The binder, a nanobody, covers a patch of a beta/gamma crystallin "Greek key" domain-containing protein from Clupeocephala. Strands bearing hydrophobic side chains form the middle of this surface, bordered by loops, a short helix and the C-terminal tail. All structures and outcomes described here are computed, and none has been tested experimentally.

Target: MICLAEQLNVKHINLAHHPHNAQYTSNAGMKLSQNMDRMGKHTGSFRIRLYERPDFQGQTMECSDDCPSLFERFRQREVHSCNVLDGAWIFFEQPNFRGRQYLLERGEYRCFTDWNAMHPTVGSIRRIQDF

Starting binder: QVQLVESGGGSAQPGGSLRLSCAVSGSTSNVLAYGWFRQAPGKQRELVARILYNNERTNYADSVKGRFTISRDNGWNTVYLQSNSLKPEDSAVYYCNVLMFDPETNKIEYYWGQGTQVTVSS

Computed backbone of the complex, before any changes:
């Protein structure tokens, strides 16, 4: 599937920039995993798989540590889909953990609009143990 | 700096309901998540519910799942915990919490309210 925002400029789509908050109702939350303590902090390993294209297509980039520059490490400035395999992660639009941020919990994100971003730009990513 | 003020605590009968409110003010430009924690006498503070700012996904402690609901108003000025089917085991001080990223220190910070007492009679 091609992400509507990526495939079309403003002329071709209603920005389905989510009313899609409705897809993530407060009652549909994730259960606490066995890798979390009573404070809700992650106690296990961290793994994320990032993809060049929507729906887990194209070049794959894997991380288990903080990445202060996706460009320096992977020669990529964009993430179009990802699979958060272990732990929670913060995406930042700019390198060095700057700019707008998005918290991603474990799960699949088939398009950047699934983490409520308007653009696929990701400059850095960081693990979060406090989730 | 963000400020959090809880309200809505009090006494309830078993099976009753309370809605807790957390008034949020101050700087909120880097919020990652809002949460409710609780602490009963002699116990450690524990997560009750959490809602992510960016996509509103939620997490609940197993002990409250299906009974409690975290939510917010449109402007994120207030975060709520609707606490239904209350049990004596739910008696605790309930704390509102915000998880924030501080870009100047590159650290993730917890901020806490002062707490509101919930007491469910046996």
């Amino acid at each position: 599937m091609i992400c509507l925002a990526e495939q079309l400029n403003v002329k071709h789509i209603n920005l389905a920039h989510h009313p899609h908050n409705a897809q993530y109702t407060s009652n549909a939350g994730m259960k606490l995993s066995q890798n979390m303590d009573r404070m809700g902090k992650h106690t296990g390993s961290f793994r994320i798989r990032l993809y060049e294209r929507p729906d887990f297509q194209g070049q794959t980039m894997e991380c288990s540590d903080d990445c202060p520059s996706l460009f320096e490490r992977f020669r990529q400035r964009e993430v179009h889909s990802c699979n958060v395999l272990d732990g929670a992660w913060i995406f930042f639009e700019q390198p060095n953990f700057r700019g707008r941020q998005y918290l991603l919990e474990r799960g699949e994100y088939r398009c950047f609009t699934d983490w409520n971003a308007m653009h696929p730009t990701v400059g850095s990513i960081r693990r979060i143990q406090d989730f | 700096q963000v400020q959090l003020v809880e309200s809505g605590g009090g006494s309830a009968q078993p099976g009753g309901s309370l809605r807790l409110s957390c008034a949020v003010s101050g700087s909120t430009s880097n919020v990652l998540a809002y949460g409710w924690f609780r602490q009963a006498p002699g116990k450690q503070r524990e997560l009750v519910a959490r809602i992510l700012y960016n996509n509103e996904r939620t997490n609940y402690a197993d002990s409250v799942k299906g009974r409690f609901t975290i939510s917010r108003d449109n402007g994120w000025n207030t975060v709520y915990l609707q606490s239904n089917s209350l049990k004596p085991e739910d008696s605790a001080v309930y704390y509102c919490n915000v998880l924030m990223f501080d870009p100047e220190t590159n650290k993730i910070e917890y901020y806490w309210g002062q707490g509101t007492q919930v007491t469910v009679s046996s």

Numbering is sequential along each chain, with no antibody scheme applied. Initially, binder Leu32 (CDR1) and Leu52 (CDR2) rest on target Leu103, CDR3 reaches target Phe92 and the tail, and the framework meets target Arg38 and Met39. Each variant is made from, and compared with, the best binder so far, called the template.

## Variant 1

With p.Asn30Tyr in CDR1 and p.Ile51Asn and p.Leu52Phe in CDR2, predicted binding is much weaker. No reliable complex emerges. In the template, Asn30 hydrogen-bonds to target Gln101, Leu52 lies against target Leu103 and Glu105, and Ile51 has no consistent contact. The aromatic rings may crowd the interface, or polar Asn51 may unsettle the nanobody's fold.

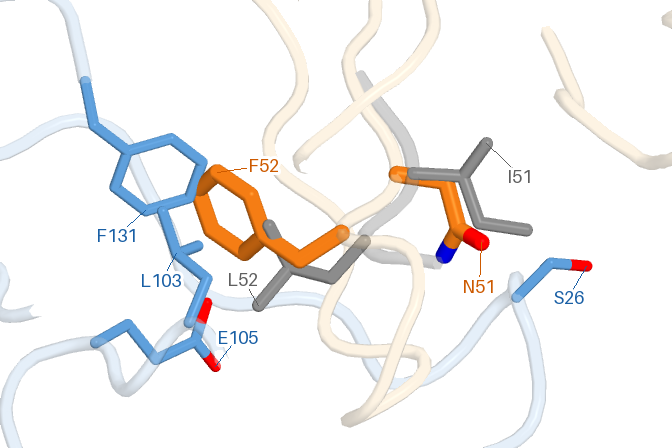
p.Leu52Phe and p.Ile51Asn on the template's pose near target Leu103, Glu105 and Phe131, with old side chains gray, new ones orange and target residues blue. Only one of the repeated predictions is pictured each time, with dashes for its possible hydrogen bonds; a bond that most other predictions lack is treated as absent in the text.

## Variant 2

Combining p.Ser29Asn (CDR1) with p.Arg50Glu and p.Thr58Tyr (CDR2) greatly weakens predicted binding. The binder cannot be placed with confidence. Of the three original residues, only Arg50 steadily touches the target, at Phe131. Its charge reversal is a plausible cause, since the target's chain ends there in a carboxylate.

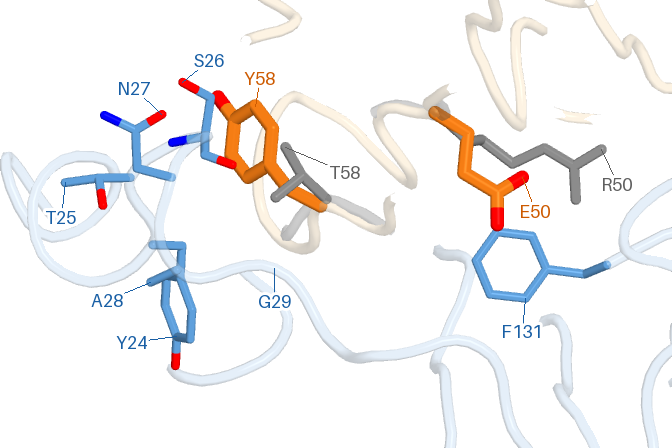
p.Arg50Glu and p.Thr58Tyr on the template's pose near target Tyr24 to Gly29 and Phe131.

## Variant 3

The CDR3 mutation p.Tyr110His strengthens predicted binding. Histidine keeps tyrosine's hydrogen bond to the backbone of target Asp130 but gives up the packing against that residue. The binder shifts, Arg50 gains a hydrogen bond to the target's Phe131 backbone, and Phe101 leaves target Arg126. The smaller ring may let the tail settle more favorably. This variant becomes the template.

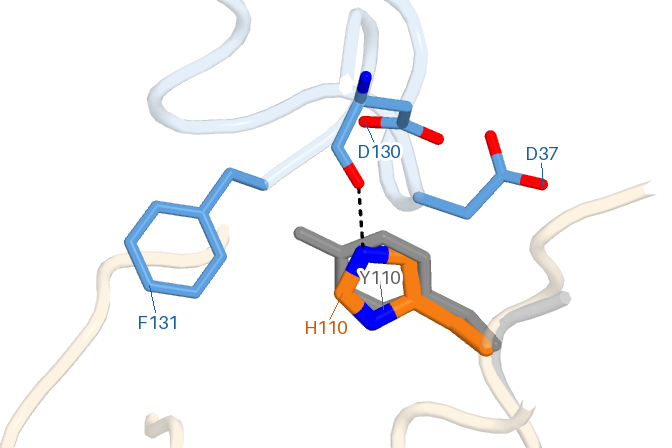
p.Tyr110His beside target Asp130 and Phe131, with the old binder laid onto the new pose.

## Variant 4

Predicted binding is far weaker with p.Arg50Glu and p.Arg57Ile, both in CDR2. No dependable pose remains. The template's arginines pack and hydrogen-bond with target Phe131 and Tyr109, respectively. Removing both positive charges and adding a negative one may suit the acidic groups nearby poorly.

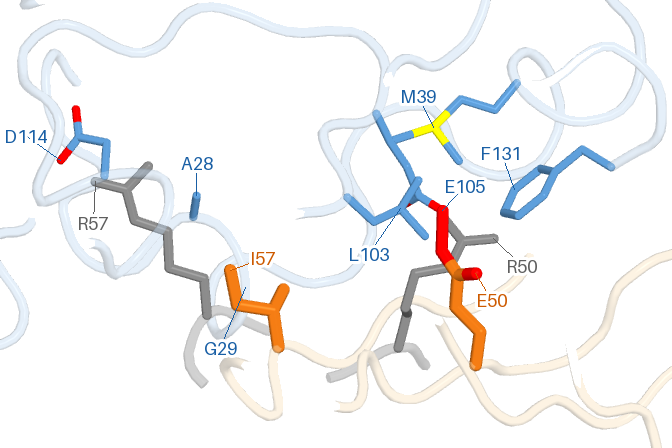
p.Arg50Glu and p.Arg57Ile near target Leu103, Glu105 and Phe131.

## Variant 5

The pair p.Arg50Asn (CDR2) and p.Phe101Lys (CDR3) also makes predicted binding much weaker, leaving the pose uncertain. Asparagine has less reach toward target Phe131, while lysine puts a charge where a ring lay against target Phe92 and Gln101. Either could be responsible.

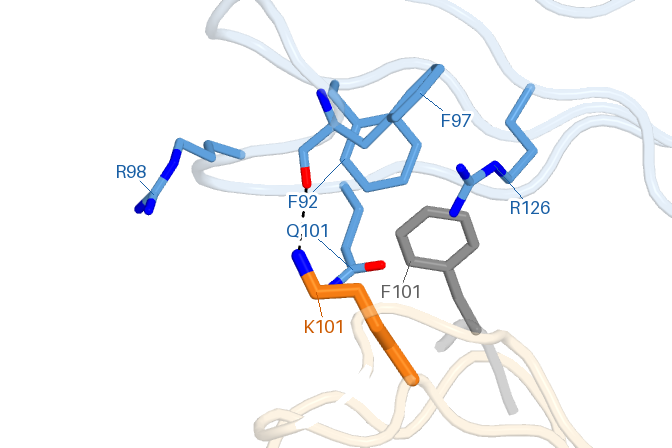
p.Phe101Lys near target Phe92, Phe97, Gln101 and Arg126.

## Variant 6

With p.Arg57Gly (CDR2) and p.Asn106His (CDR3), predicted binding weakens. Gly57 loses arginine's contacts with target Tyr109. His106 keeps the backbone hydrogen bond to target Arg126 and adds packing on target Phe97. The binder moves, however, and the bond from His110 to target Asp130 and the contact of Phe37 with target Met39 disappear. These losses may outweigh the gain.

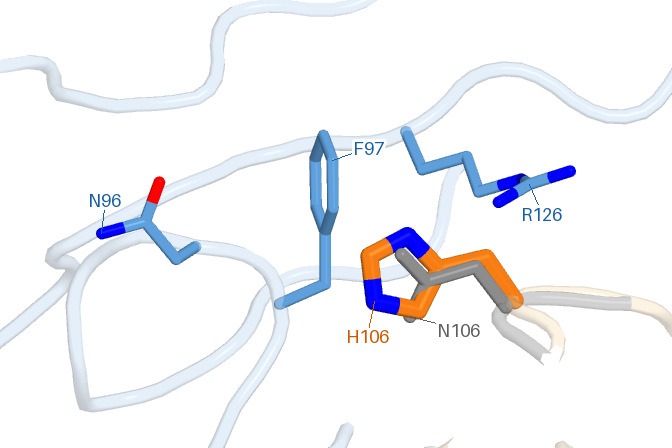
p.Asn106His near target Asn96, Phe97 and Arg126.

## Variant 7

Introducing p.Arg50Thr (CDR2) and p.Ile108Phe (CDR3) leaves predicted binding far weaker. No credible arrangement is found. Threonine may be too short to hydrogen-bond to target Phe131, and phenylalanine may be too large for the space Ile108 occupies against target Ile90 and Ile128.

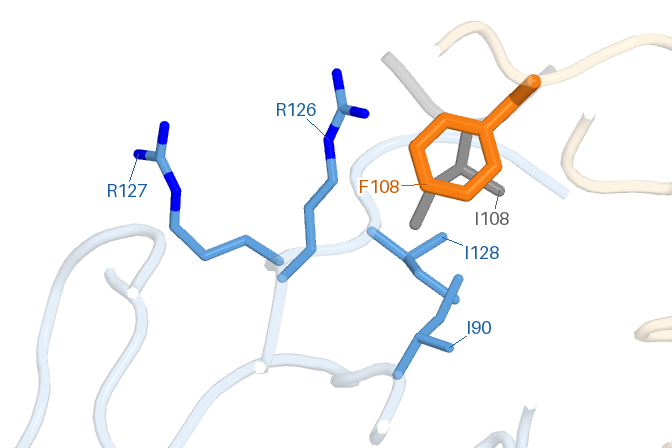
p.Ile108Phe near target Ile90, Arg126 and Ile128.

## Variant 8

Predicted binding is stronger with p.Phe101Trp and p.Asn106Leu in CDR3. Tryptophan retains target Phe92 and Gln101 and extends to Ile90, Phe97 and Arg126. Leu106 also meets target Phe97 while preserving its backbone bond to Arg126. Elsewhere, binder Glu46 and Arg57 form salt bridges with target Arg38 and Glu105, although Arg57 loses its bond to target Tyr109. Fuller coverage of the aromatic patch probably helps, but neither mutation is isolated. Both are carried forward.

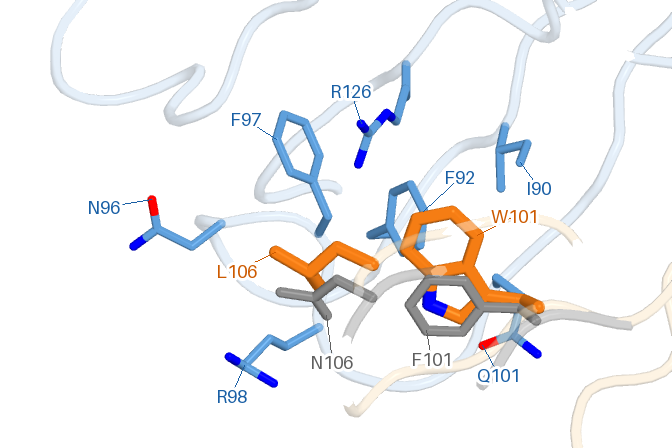
p.Phe101Trp and p.Asn106Leu near target Phe92, Phe97 and Arg126, with the old binder laid onto the new pose.

## Variant 9

On its own, p.Leu52Ile in CDR2 strengthens predicted binding. The side chain stays on target Leu103 and trades Glu105 for Phe131. Size and hydrophobicity are unchanged, so isoleucine's branching presumably fits this spot better. Ile52 joins the template.

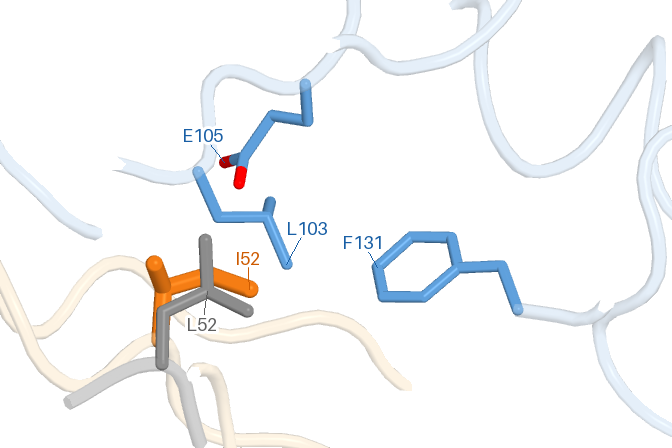
p.Leu52Ile near target Leu103, Glu105 and Phe131.

## Variant 10

Together, p.Tyr53Arg (CDR2), p.Leu99Phe and p.Ile108Thr (both CDR3) give stronger predicted binding. Where Leu99 met only target Phe131, Phe99 also reaches Leu103, Ile128 and Asp130. Thr108 replaces glancing contacts with a hydrogen bond to target Asp130, and position 53 has no steady partner before or after. The pose adjusts, bringing Ile52 against target Glu105. A better-filled hydrophobic center with a polar rim may explain the result. All three mutations are retained.

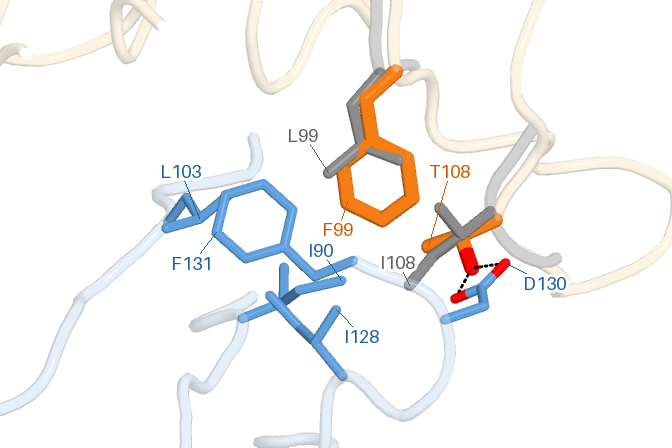
p.Leu99Phe and p.Ile108Thr near target Leu103, Ile128, Asp130 and Phe131.

## Variant 11

With p.Leu32Trp (CDR1), p.Leu106Glu and p.His110Leu (both CDR3), predicted binding becomes much weaker. Trp32 adds target Gln101 to leucine's partners, Ile90 and Leu103. Glu106 loses the backbone bond to target Arg126, and Leu110 exchanges the bond to target Asp130 for packing on Phe131. In the shifted pose, binder Asn30 loses its bond to target Gln101 and Ile52 leaves target Leu103. The added bulk apparently does not compensate for the lost anchors.

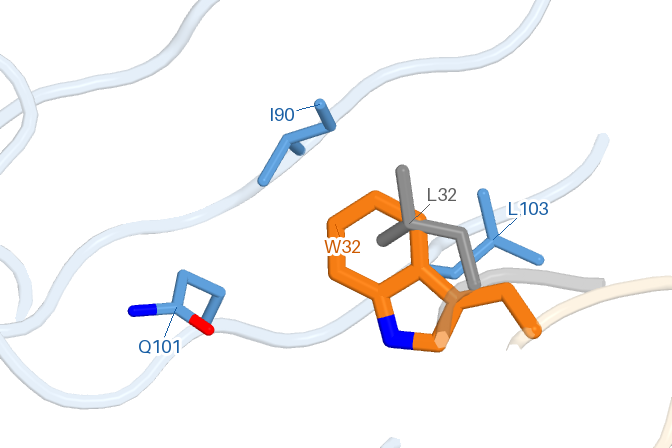
p.Leu32Trp near target Ile90, Gln101 and Leu103.

## Variant 12

The combination of p.Arg50Pro (CDR2), p.Phe99Tyr and p.Leu106Tyr (both CDR3) sharply weakens predicted binding. The complex is too uncertain to assign contacts. Proline could distort the strand facing target Phe131, Tyr99 brings a hydroxyl toward target Leu103, and Tyr106 adds bulk near target Arg126.

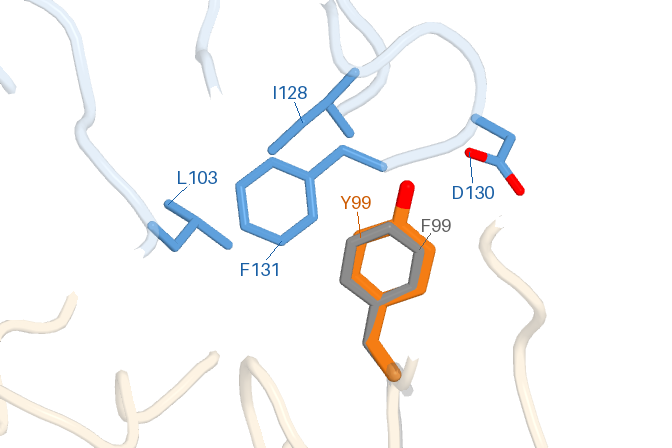
p.Phe99Tyr on the template's pose near target Leu103, Ile128, Asp130 and Phe131.

## Variant 13

Pairing p.Asn54Leu (CDR2) with p.Phe99Tyr (CDR3) yields far weaker predicted binding. Leu54 still touches target Tyr102, but the hydrogen bonds to target Leu103, Trp115 and Asn116 vanish. Tyr99 keeps the tail contacts and loses target Leu103. Leucine cannot replace an amide's bonds to the target backbone, and tyrosine's hydroxyl may be costly to bury.

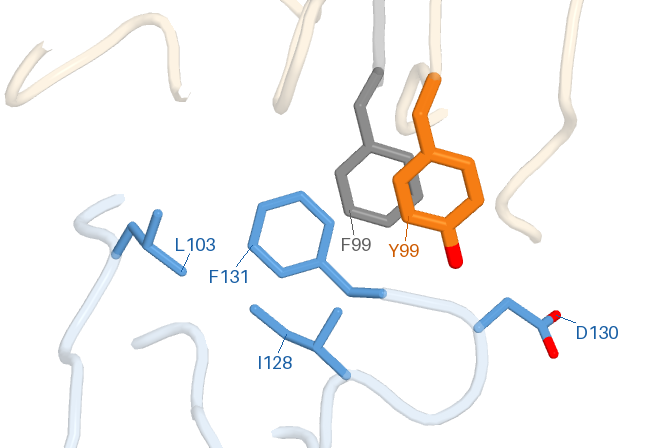
p.Phe99Tyr near target Leu103, Ile128, Asp130 and Phe131.

## Variant 14

The CDR1 mutation p.Thr28Ile leaves predicted binding essentially unchanged. Neither residue consistently touches the target, which probably explains the indifference. Binder Arg53 comes close to the like-charged target Arg100, with no evident net cost. The template stands.

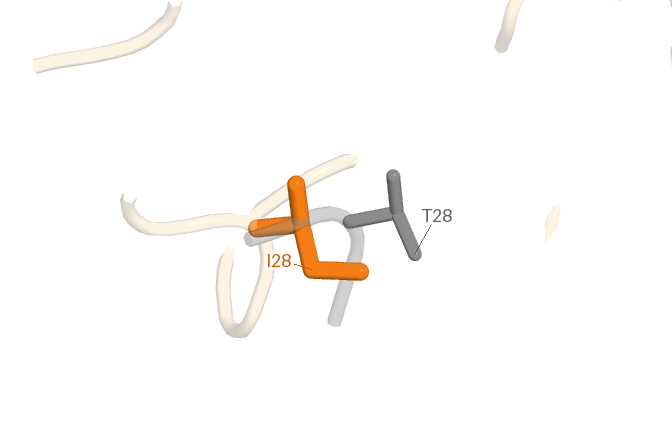
p.Thr28Ile, with no target residue close enough to be drawn.

## Variant 15

Predicted binding is about the same with p.Ser29Thr (CDR1) and p.Arg57Lys (CDR2). Both positions only graze the target in the template, and these conservative replacements still brush target Gln101 and Glu105, respectively. The binder shifts, parting Leu32 from target Leu103 and Leu47 from target Met39, and the contacts do not explain why this is tolerated. Neither mutation is kept.

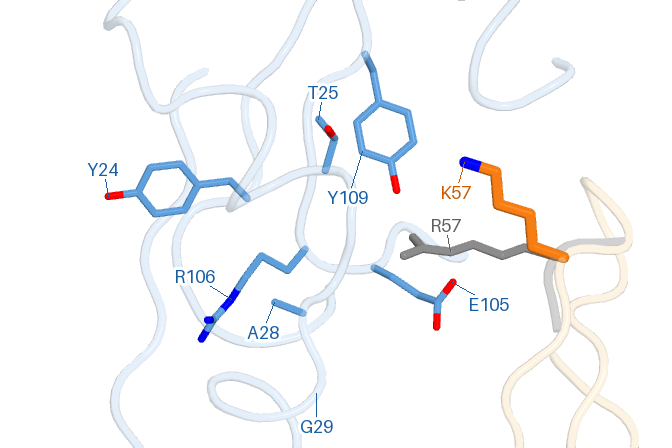
p.Arg57Lys near target Glu105, Arg106 and Tyr109.

## Variant 16

With p.Arg50Thr, p.Asn54Asp and p.Arg57Asp, all in CDR2, predicted binding is much weaker. Thr50 still meets target Phe131, and Asp57 skims target Tyr109. Asp54 gains a salt bridge to target Arg100 but loses the bonds to the backbone of target Leu103 and Trp115, plausibly because aspartate lacks asparagine's side-chain hydrogen donor. The pose moves, and framework Phe37 and Leu47 leave target Met39. The more negative CDR2 may also be unwelcome near target Glu105.

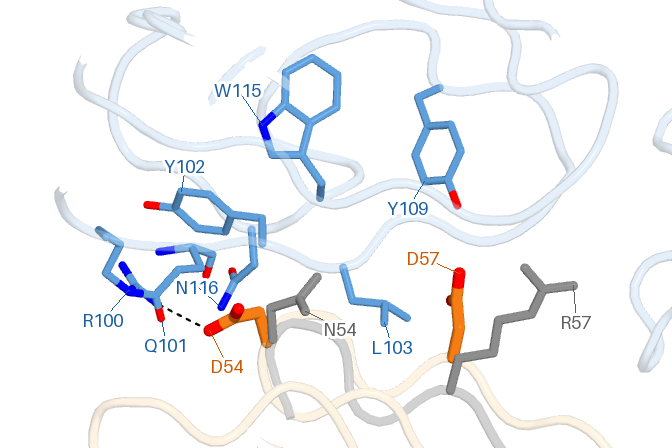
p.Asn54Asp and p.Arg57Asp near target Arg100, Leu103, Tyr109 and Trp115.

## The resulting binder

Variant 10 is the best overall, with a confidently modelled interface and much stronger predicted binding than the starting binder. It carries p.Leu52Ile, p.Tyr53Arg, p.Leu99Phe, p.Phe101Trp, p.Asn106Leu, p.Ile108Thr and p.Tyr110His.

Its sequence is: QVQLVESGGGSAQPGGSLRLSCAVSGSTSNVLAYGWFRQAPGKQRELVARIIRNNERTNYADSVKGRFTISRDNGWNTVYLQSNSLKPEDSAVYYCNVFMWDPETLKTEHYWGQGTQVTVSS

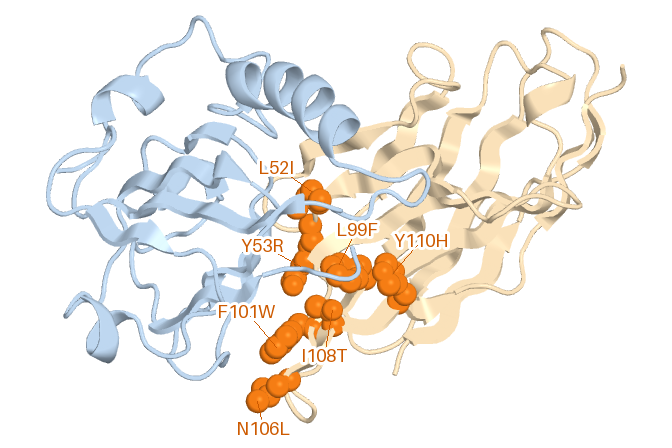
The whole final complex, with the target pale blue, the binder pale orange and side chains that differ from the start as orange spheres.

The predictions favor well-fitted hydrophobic side chains over the target's strands: binder Leu32, Ile52 and Phe99 around target Leu103, and Trp101 across target Phe92 and Phe97. At the rim they favor hydrogen bonding, with binder Asn54 engaging the backbone of target Leu103 and Trp115, Asn30 meeting target Gln101, Thr108 and His110 holding target Asp130, and the backbone at 106 bonding to target Arg126. Framework Phe37, Glu46 and Leu47 secure target Arg38 and Met39.

They also favor keeping Arg50 beside target Phe131 and a positive residue at binder position 57. Every variant replacing Arg50 has much weaker predicted binding, although each carries other mutations. With the same caveat, the changes to avoid are added acidic residues in CDR2, loss of the amide at 54, tyrosine at 99, lysine at 101, and aromatic bulk at 30, 32, 52 or 108.